The target was a DUF5666 domain-containing protein from Verrucomicrobiota, possibly a single domain of it. Its site combined largely hydrophobic strands with loops carrying acidic residues.

Target sequence: MNLIYGEIVEVEVEDGMRFGNVTVSGAMKKVSLDLVQDVKKGDKVLLCDGVAIAKSNDSQITNFGNHVLGDSR

Starting nanobody (VHH): EVQLVESGGGLVQPGGSLRLSCAASGRTDGTFFMGWYRQAPGKGRELVAGIVPEGDMTGYADSVKGRFTISRDNAKNTLYLQMNSLRPEDTAVYYCAFAIRRYEGGRLRLFPYWGQGTLVTVSS

Backbone model:
Amino acid sequence: MNLIYGEIVEVEVEDGMRFGNVTVSGAMKKVSLDLVQDVKKGDKVLLCDGVAIAKSNDSQITNFGNHVLGDSR
Amino acid sequence: EVQLVESGGGLVQPGGSLRLSCAASGRTDGTFFMGWYRQAPGKGRELVAGIVPEGDMTGYADSVKGRFTISRDNAKNTLYLQMNSLRPEDTAVYYCAFAIRRYEGGRLRLFPYWGQGTLVTVSS
């Protein structure tokens, strides 16, 4: 599973690209911030393989899981 | 090298339906995330729905869950968003985005690509 939540510790720019240093269960991870806007220290983000795909502040994006086509029962 | 073209936007009454398409062309091998984002007037861009191809995982914003369905056609290299039970607050420019891993110059690199957007207006 490559979908995890992390907390932004620092935002930095390298060669015009935005990156975040995020904590995930106590470990630091550098991730791309190109798909999200206006993130800052303390924000929680949903990560996919080193890229933040959404900000998460309690209940914005939920239920990333395996999905059998046409049946969620 | 990668181009994303959205279509299917338009004007629709509350309660109506629209289907958005995002046709991808170019080198899309290595795509690890595909999503629909939207930006309403005066607001930031937000993730609406996404697919993680590995594991066939989908996810939705709470505001659209149960009304919108994201899907894809790998043979056509196209991402879809079926929007049902549309509401005025769904009015926005909708963008598709692909995140792609590609090996270049001896390093693995991450490339985000965005479409130009398609306008959806929900109004009486």

Numbering runs sequentially along each chain, not by an antibody scheme. Every structure and binding outcome here was computed, and none was measured.

At the start, binder Phe33, Tyr37, Leu47 and Trp114 covered the region around target Leu35 and Ile53. CDR2 lay near the target's N-terminus and Phe64, while CDR1 and CDR3 flanked the target's Cys48–Val51 turn. Each round applied swaps to the best design so far and was compared with it.

## Round 1

F32W+G50D+G55L+G59D was predicted to impair binding severely. Binder Phe32 had rested on target Cys48, Asp49 and Val51, but the variant could not be placed reliably. Aspartates replacing glycines near target Phe64 may have put charge against a nonpolar surface, though no swap was isolated.

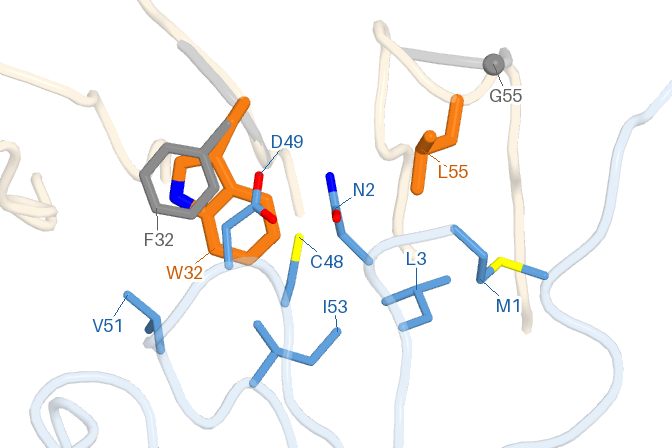
F32W and G55L, laid onto the earlier pose near target Met1, Cys48, Asp49 and Val51, with old side chains gray, new ones orange and target residues blue. Dashes in these pictures mark polar contacts in a single prediction; the description keeps to bonds found in a majority of the models.

## Round 2

With F32I+V52Q+D56G+P112K, predicted affinity was lower, and the pose was uncertain. Binder Val52 had sat against target Leu3, Cys48 and Phe64, and binder Pro112 against target Asp34 and Leu35. Polar replacements plausibly suited these largely nonpolar contacts poorly.

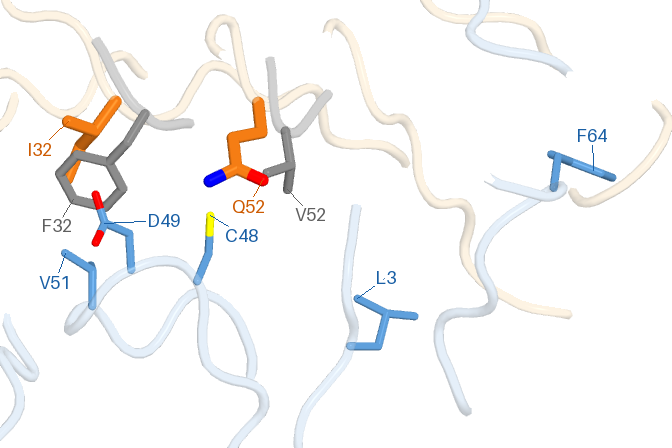
V52Q and F32I with target Leu3, Cys48, Asp49, Val51 and Phe64.

## Round 3

M57E+T58I left predicted affinity about the same. Binder Glu57 kept methionine's contact with target Met1 but not with Gly65, and Ile58 lost the backbone hydrogen bond to that glycine. This edge seemed tolerant, but the starting design stayed.

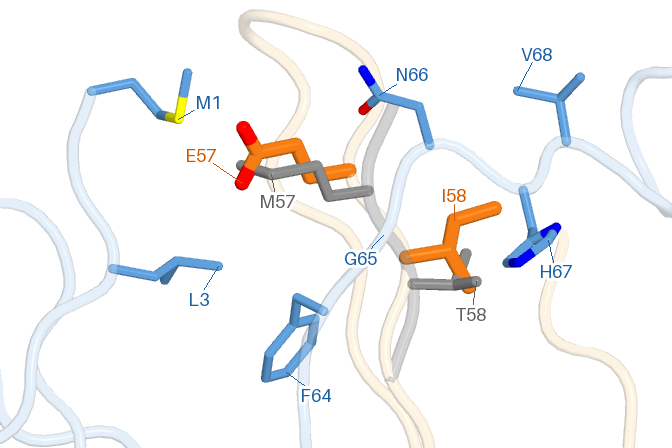
T58I and M57E with target Met1, Phe64, Gly65 and His67.

## Round 4

D56N+A97Y was predicted to impair binding. The original residues had only grazed target His67 and Leu35, respectively, and no dependable pose emerged. Tyrosine may have been too bulky at the base of CDR3.

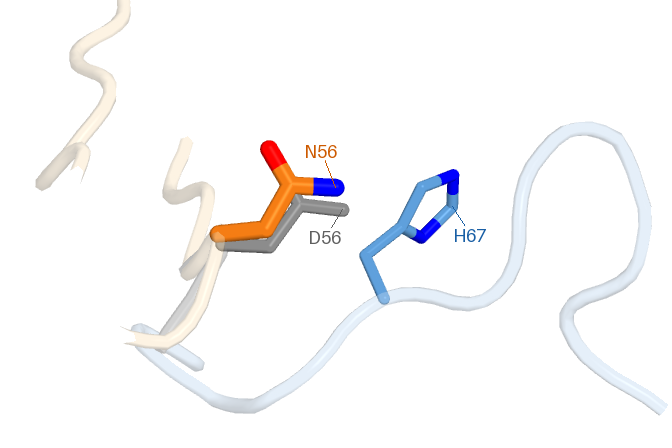
D56N, laid onto the earlier pose, with target His67.

## Round 5

Predicted affinity was lower for F33Y+R101L, whose placement was also unresolved. Binder Phe33 had lain against target Leu35, Ile53 and Phe64, where a hydroxyl could be costly to bury. Leucine could not replace binder Arg101's salt bridge to target Asp49. Either swap might have been responsible.

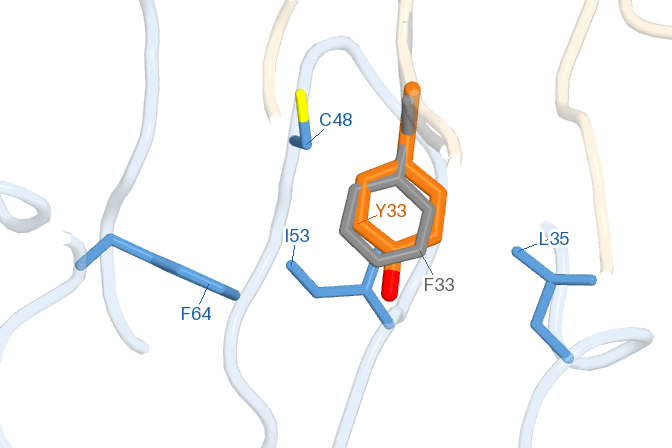
F33Y with target Leu35, Cys48, Ile53 and Phe64.

## Round 6

D56G+R101K made little difference to predicted binding and was not kept. Binder Lys101 preserved the salt bridge to target Asp49, suggesting that either positive side chain could serve. Gly56 gave up only a marginal contact with target His67.

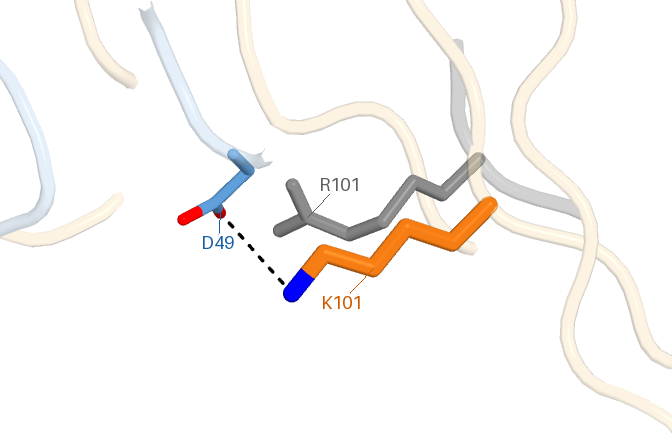
R101K with target Asp49.

## Round 7

G59A+L110F was predicted to improve binding and became the best design so far. Binder Phe110 extended leucine's coverage of target Gly50 and Val51 to Asp49, perhaps because a flat ring fits well over a glycine-containing turn. Binder Ala59 only brushed target Ile61 and Thr62. Elsewhere, binder Phe33 traded target Phe64 for Cys48, and binder Lys65 gained a hydrogen bond to target Thr62.

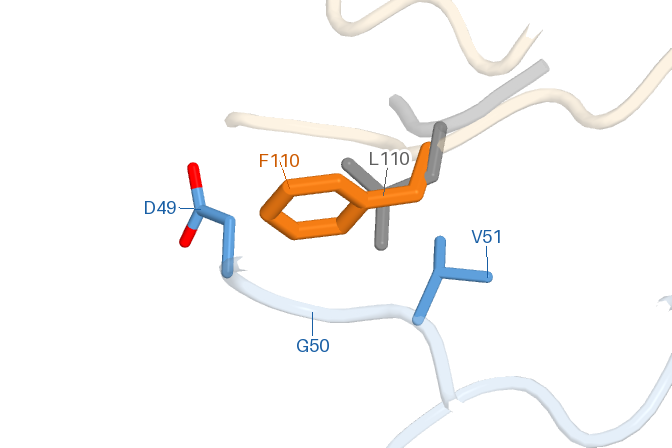
L110F with target Asp49, Gly50 and Val51.

## Round 8

E54V+A59H gave lower predicted affinity. Binder Val54 lost a faint contact with target Met1, while His59 reached target Leu3 and Leu46. However, binder Asp62 lost its backbone hydrogen bond to target Gln60, so the larger residue may have pushed that segment away.

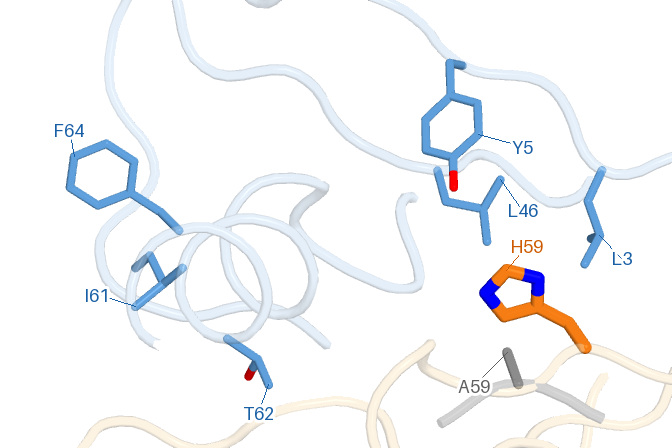
A59H with target Leu3, Leu46, Ile61 and Thr62.

## Round 9

Predicted affinity was higher with F32I+V52M+M57I+R101K, and all four swaps were carried forward. Binder Ile32 retained target Cys48 and Asp49, while binder Ala99 picked up the target Val51 contact that Phe32 had made. Binder Met52 still met target Met1, Leu3 and Cys48, Ile57 remained peripheral, and Lys101 kept the salt bridge. Such similar contacts did not clearly explain the gain.

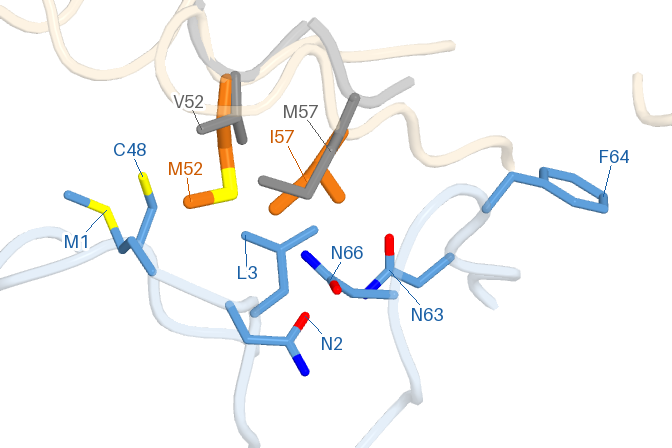
M57I and V52M with target Met1, Leu3, Cys48 and Phe64.

## Round 10

I57Y+A59G+F110I+P112S was predicted to impair binding. Binder Tyr57 reached target Gly65 and His67, and Ser112 kept proline's partners. Binder Ile110 gained target Ser32 but relinquished Asp49 and Val51. Poorer coverage of the turn may have contributed, as may the loss of binder Tyr60's backbone hydrogen bond to target Thr62.

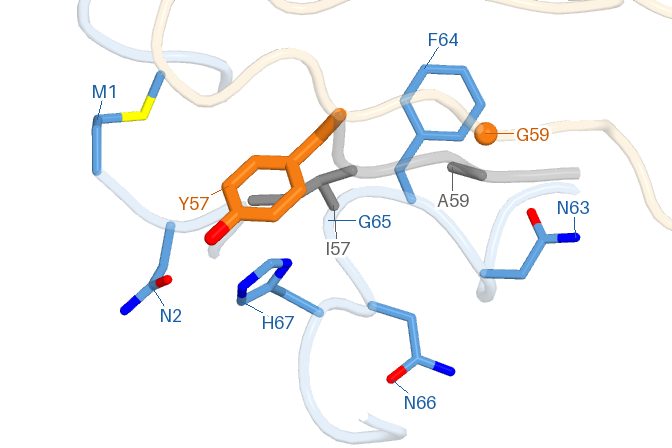
I57Y and A59G with target Asn63, Phe64, Gly65 and His67.

## Round 11

For I32H+F33Y+I57L+P112R, predicted affinity was much lower. Binder Arg112 added a salt bridge to target Asp34 and a hydrogen bond to Ser32, binder His32 reached target Met1, and Leu57 stayed marginal. Binder Tyr33 kept its neighbors, but Leu47 and Ala99 lost target Ile53 and Val51, respectively. The new polar bonds apparently could not offset disturbed hydrophobic packing.

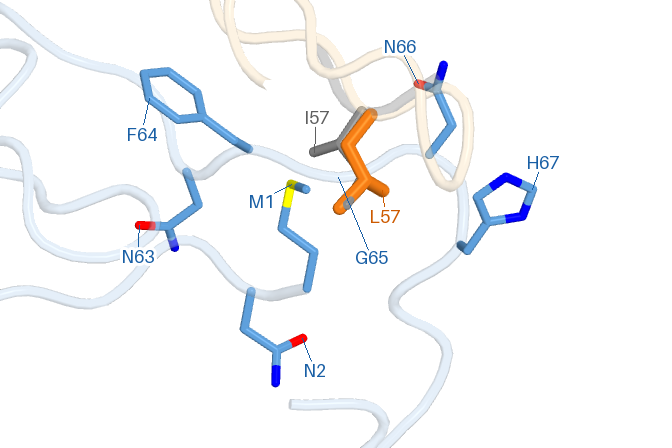
I57L with target Met1, Asn2, Asn63 and Phe64.

## Round 12

E54Q+A59Y+A99V+F110L was predicted to impair binding greatly. Binder Gln54 made no lasting contact, Val99 added target Leu35, and Leu110 lost target Asp49. Binder Tyr59 reached target Leu3 and Leu46, as histidine had. The pose shifted and hydrogen bonds to target Gln60 and Thr62 disappeared, again suggesting crowding at binder position 59.

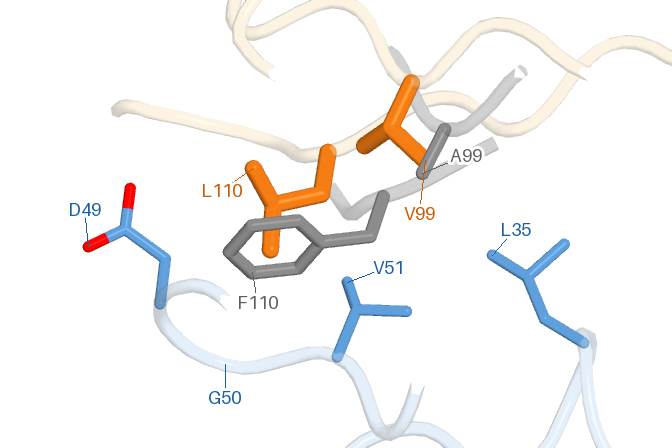
F110L and A99V with target Leu35, Asp49, Gly50 and Val51.

## Round 13

Predicted affinity was essentially unchanged by D56G+F110Y, so the round 9 design stayed. Binder Tyr110 preserved the ring's coverage of the turn and added a hydrogen bond to target Asp49, which may only have repaid the cost of shedding water. Binder Gly56 merely skimmed target Asn66.

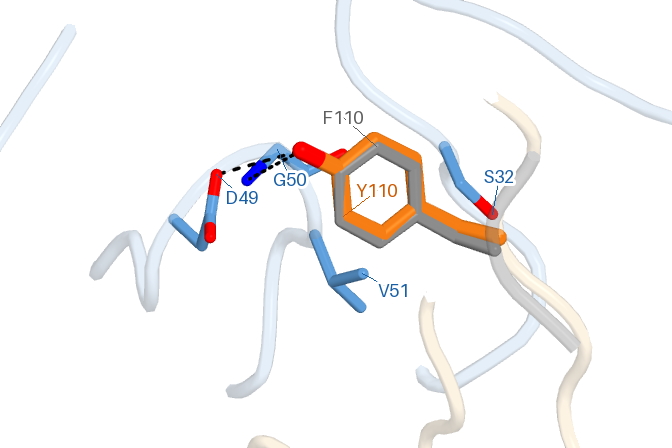
F110Y with target Ser32, Asp49, Gly50 and Val51.

## Round 14

I57T+T58A+K101R lowered predicted affinity. Binder Arg101 maintained the salt bridge, but Thr57 drifted toward target Val68 and Ala58 lost the backbone hydrogen bond that Thr58 had by then formed with target Phe64. Since alanine has the same backbone groups, the loop had probably moved.

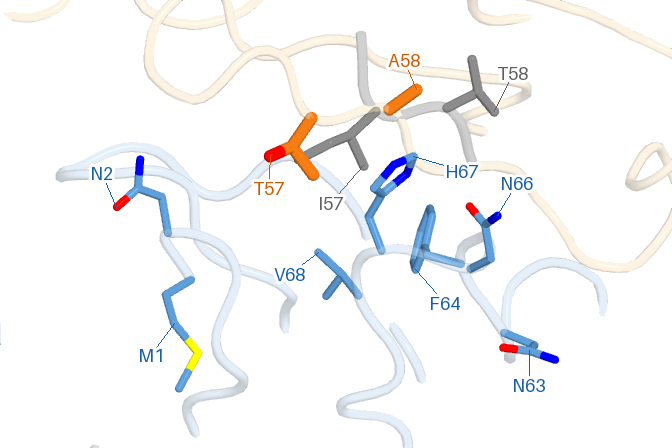
I57T and T58A with target Met1, Asn63, Phe64 and Val68.

## Round 15

I57S+T58I+P112L was predicted to impair binding. Binder Ser57 remained peripheral, Ile58 held the backbone bond to target Phe64, and Leu112 added target Val51. Yet binder Phe33, Leu47 and Ala99 lost target Cys48, Ile53 and Val51, respectively, hinting that the central packing had loosened.

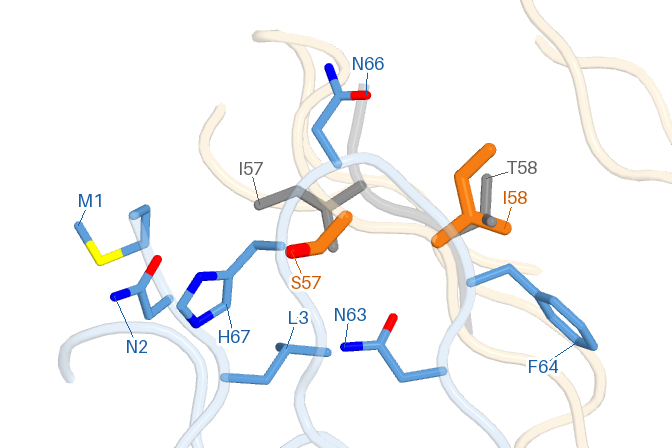
I57S and T58I with target Met1, Asn2, Asn63 and Phe64.

## Round 16

With E54K+I57V+A59S, predicted affinity was lower. Binder Lys54 settled against target Met1 and Ser59 against target Phe64, while Val57 touched little. The contacts offered no clear explanation.

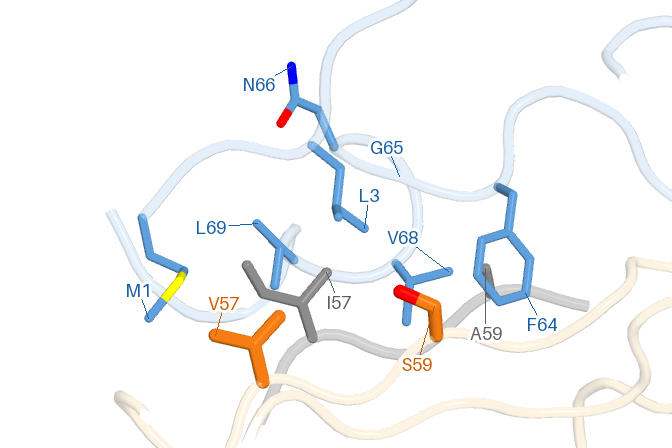
I57V and A59S with target Met1, Leu3 and Phe64.

## Round 17

I32G+I57F was predicted to impair binding. Binder Phe57 gained packing with target Met1, Cys48 and Gly65, but Gly32 abandoned target Cys48 and Asp49. Binder Lys101's salt bridge also vanished, so a side chain at binder position 32 may have helped seat the neighboring loops.

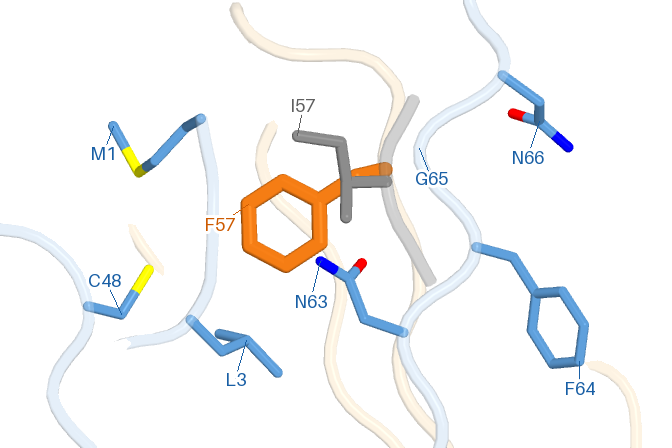
I57F with target Met1, Cys48, Phe64 and Gly65.

## Round 18

P53V+D56G+F110Y was predicted to improve binding and was kept. Binder Tyr110 again hydrogen-bonded to target Asp49, while neither Val53 nor Gly56 made steady contact. Only P53V distinguished this variant from round 13, pointing to that swap, at least in this combination. Removing proline may have let CDR2 relax, as binder Met52 exchanged target Met1 for Leu46.

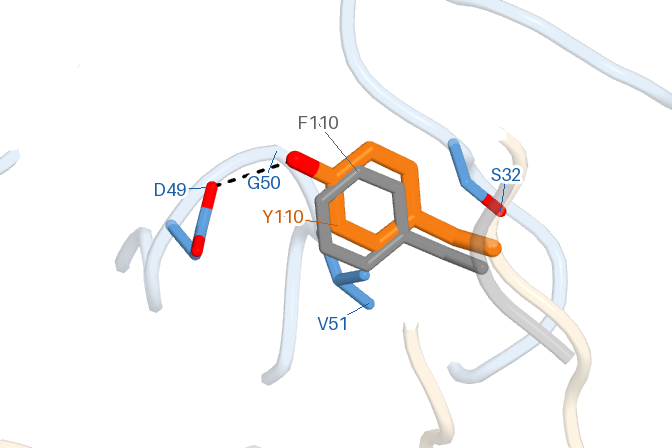
F110Y with target Ser32, Asp49, Gly50 and Val51.

## The final design

Round 18 gave the best design overall, carrying F32I+V52M+P53V+D56G+M57I+G59A+R101K+L110Y relative to the start. Its predicted affinity was much higher than the starting design's, though the modelled interface was only moderately confident.

Final sequence: EVQLVESGGGLVQPGGSLRLSCAASGRTDGTIFMGWYRQAPGKGRELVAGIMVEGGITAYADSVKGRFTISRDNAKNTLYLQMNSLRPEDTAVYYCAFAIKRYEGGRLRYFPYWGQGTLVTVSS

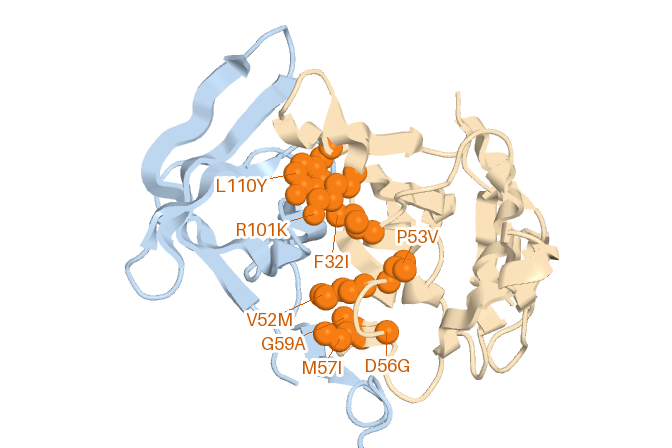
The final complex, with the target pale blue, the binder pale orange and side chains differing from the start as orange spheres.

## What the predictions favored

The predictions favored a hydrophobic center: binder Phe33, Leu47, Pro112 and Trp114 over target Leu35 and Ile53, with Met52 against target Leu3, Leu46 and Cys48. Binder Tyr37 and Arg45 added hydrogen bonds to target Ile53 and Gln37.

Around target Cys48–Val51, they favored a nonpolar side chain at binder position 32, a positive charge at 101 for target Asp49, and an aromatic ring at 110. Small alanine suited binder position 59, and replacing Pro53 appeared to help indirectly. Binder Glu54 remained close to like-charged target Asp49, although every variant replacing it fared worse.

Because swaps came in groups, the cautions are inferences. The predictions argued against bulk at binder position 59, glycine at 32, tyrosine at 33, losing the charge at 101, and replacing Pro112. Extra contacts at the rim were a poor trade when central packing or backbone hydrogen bonds gave way.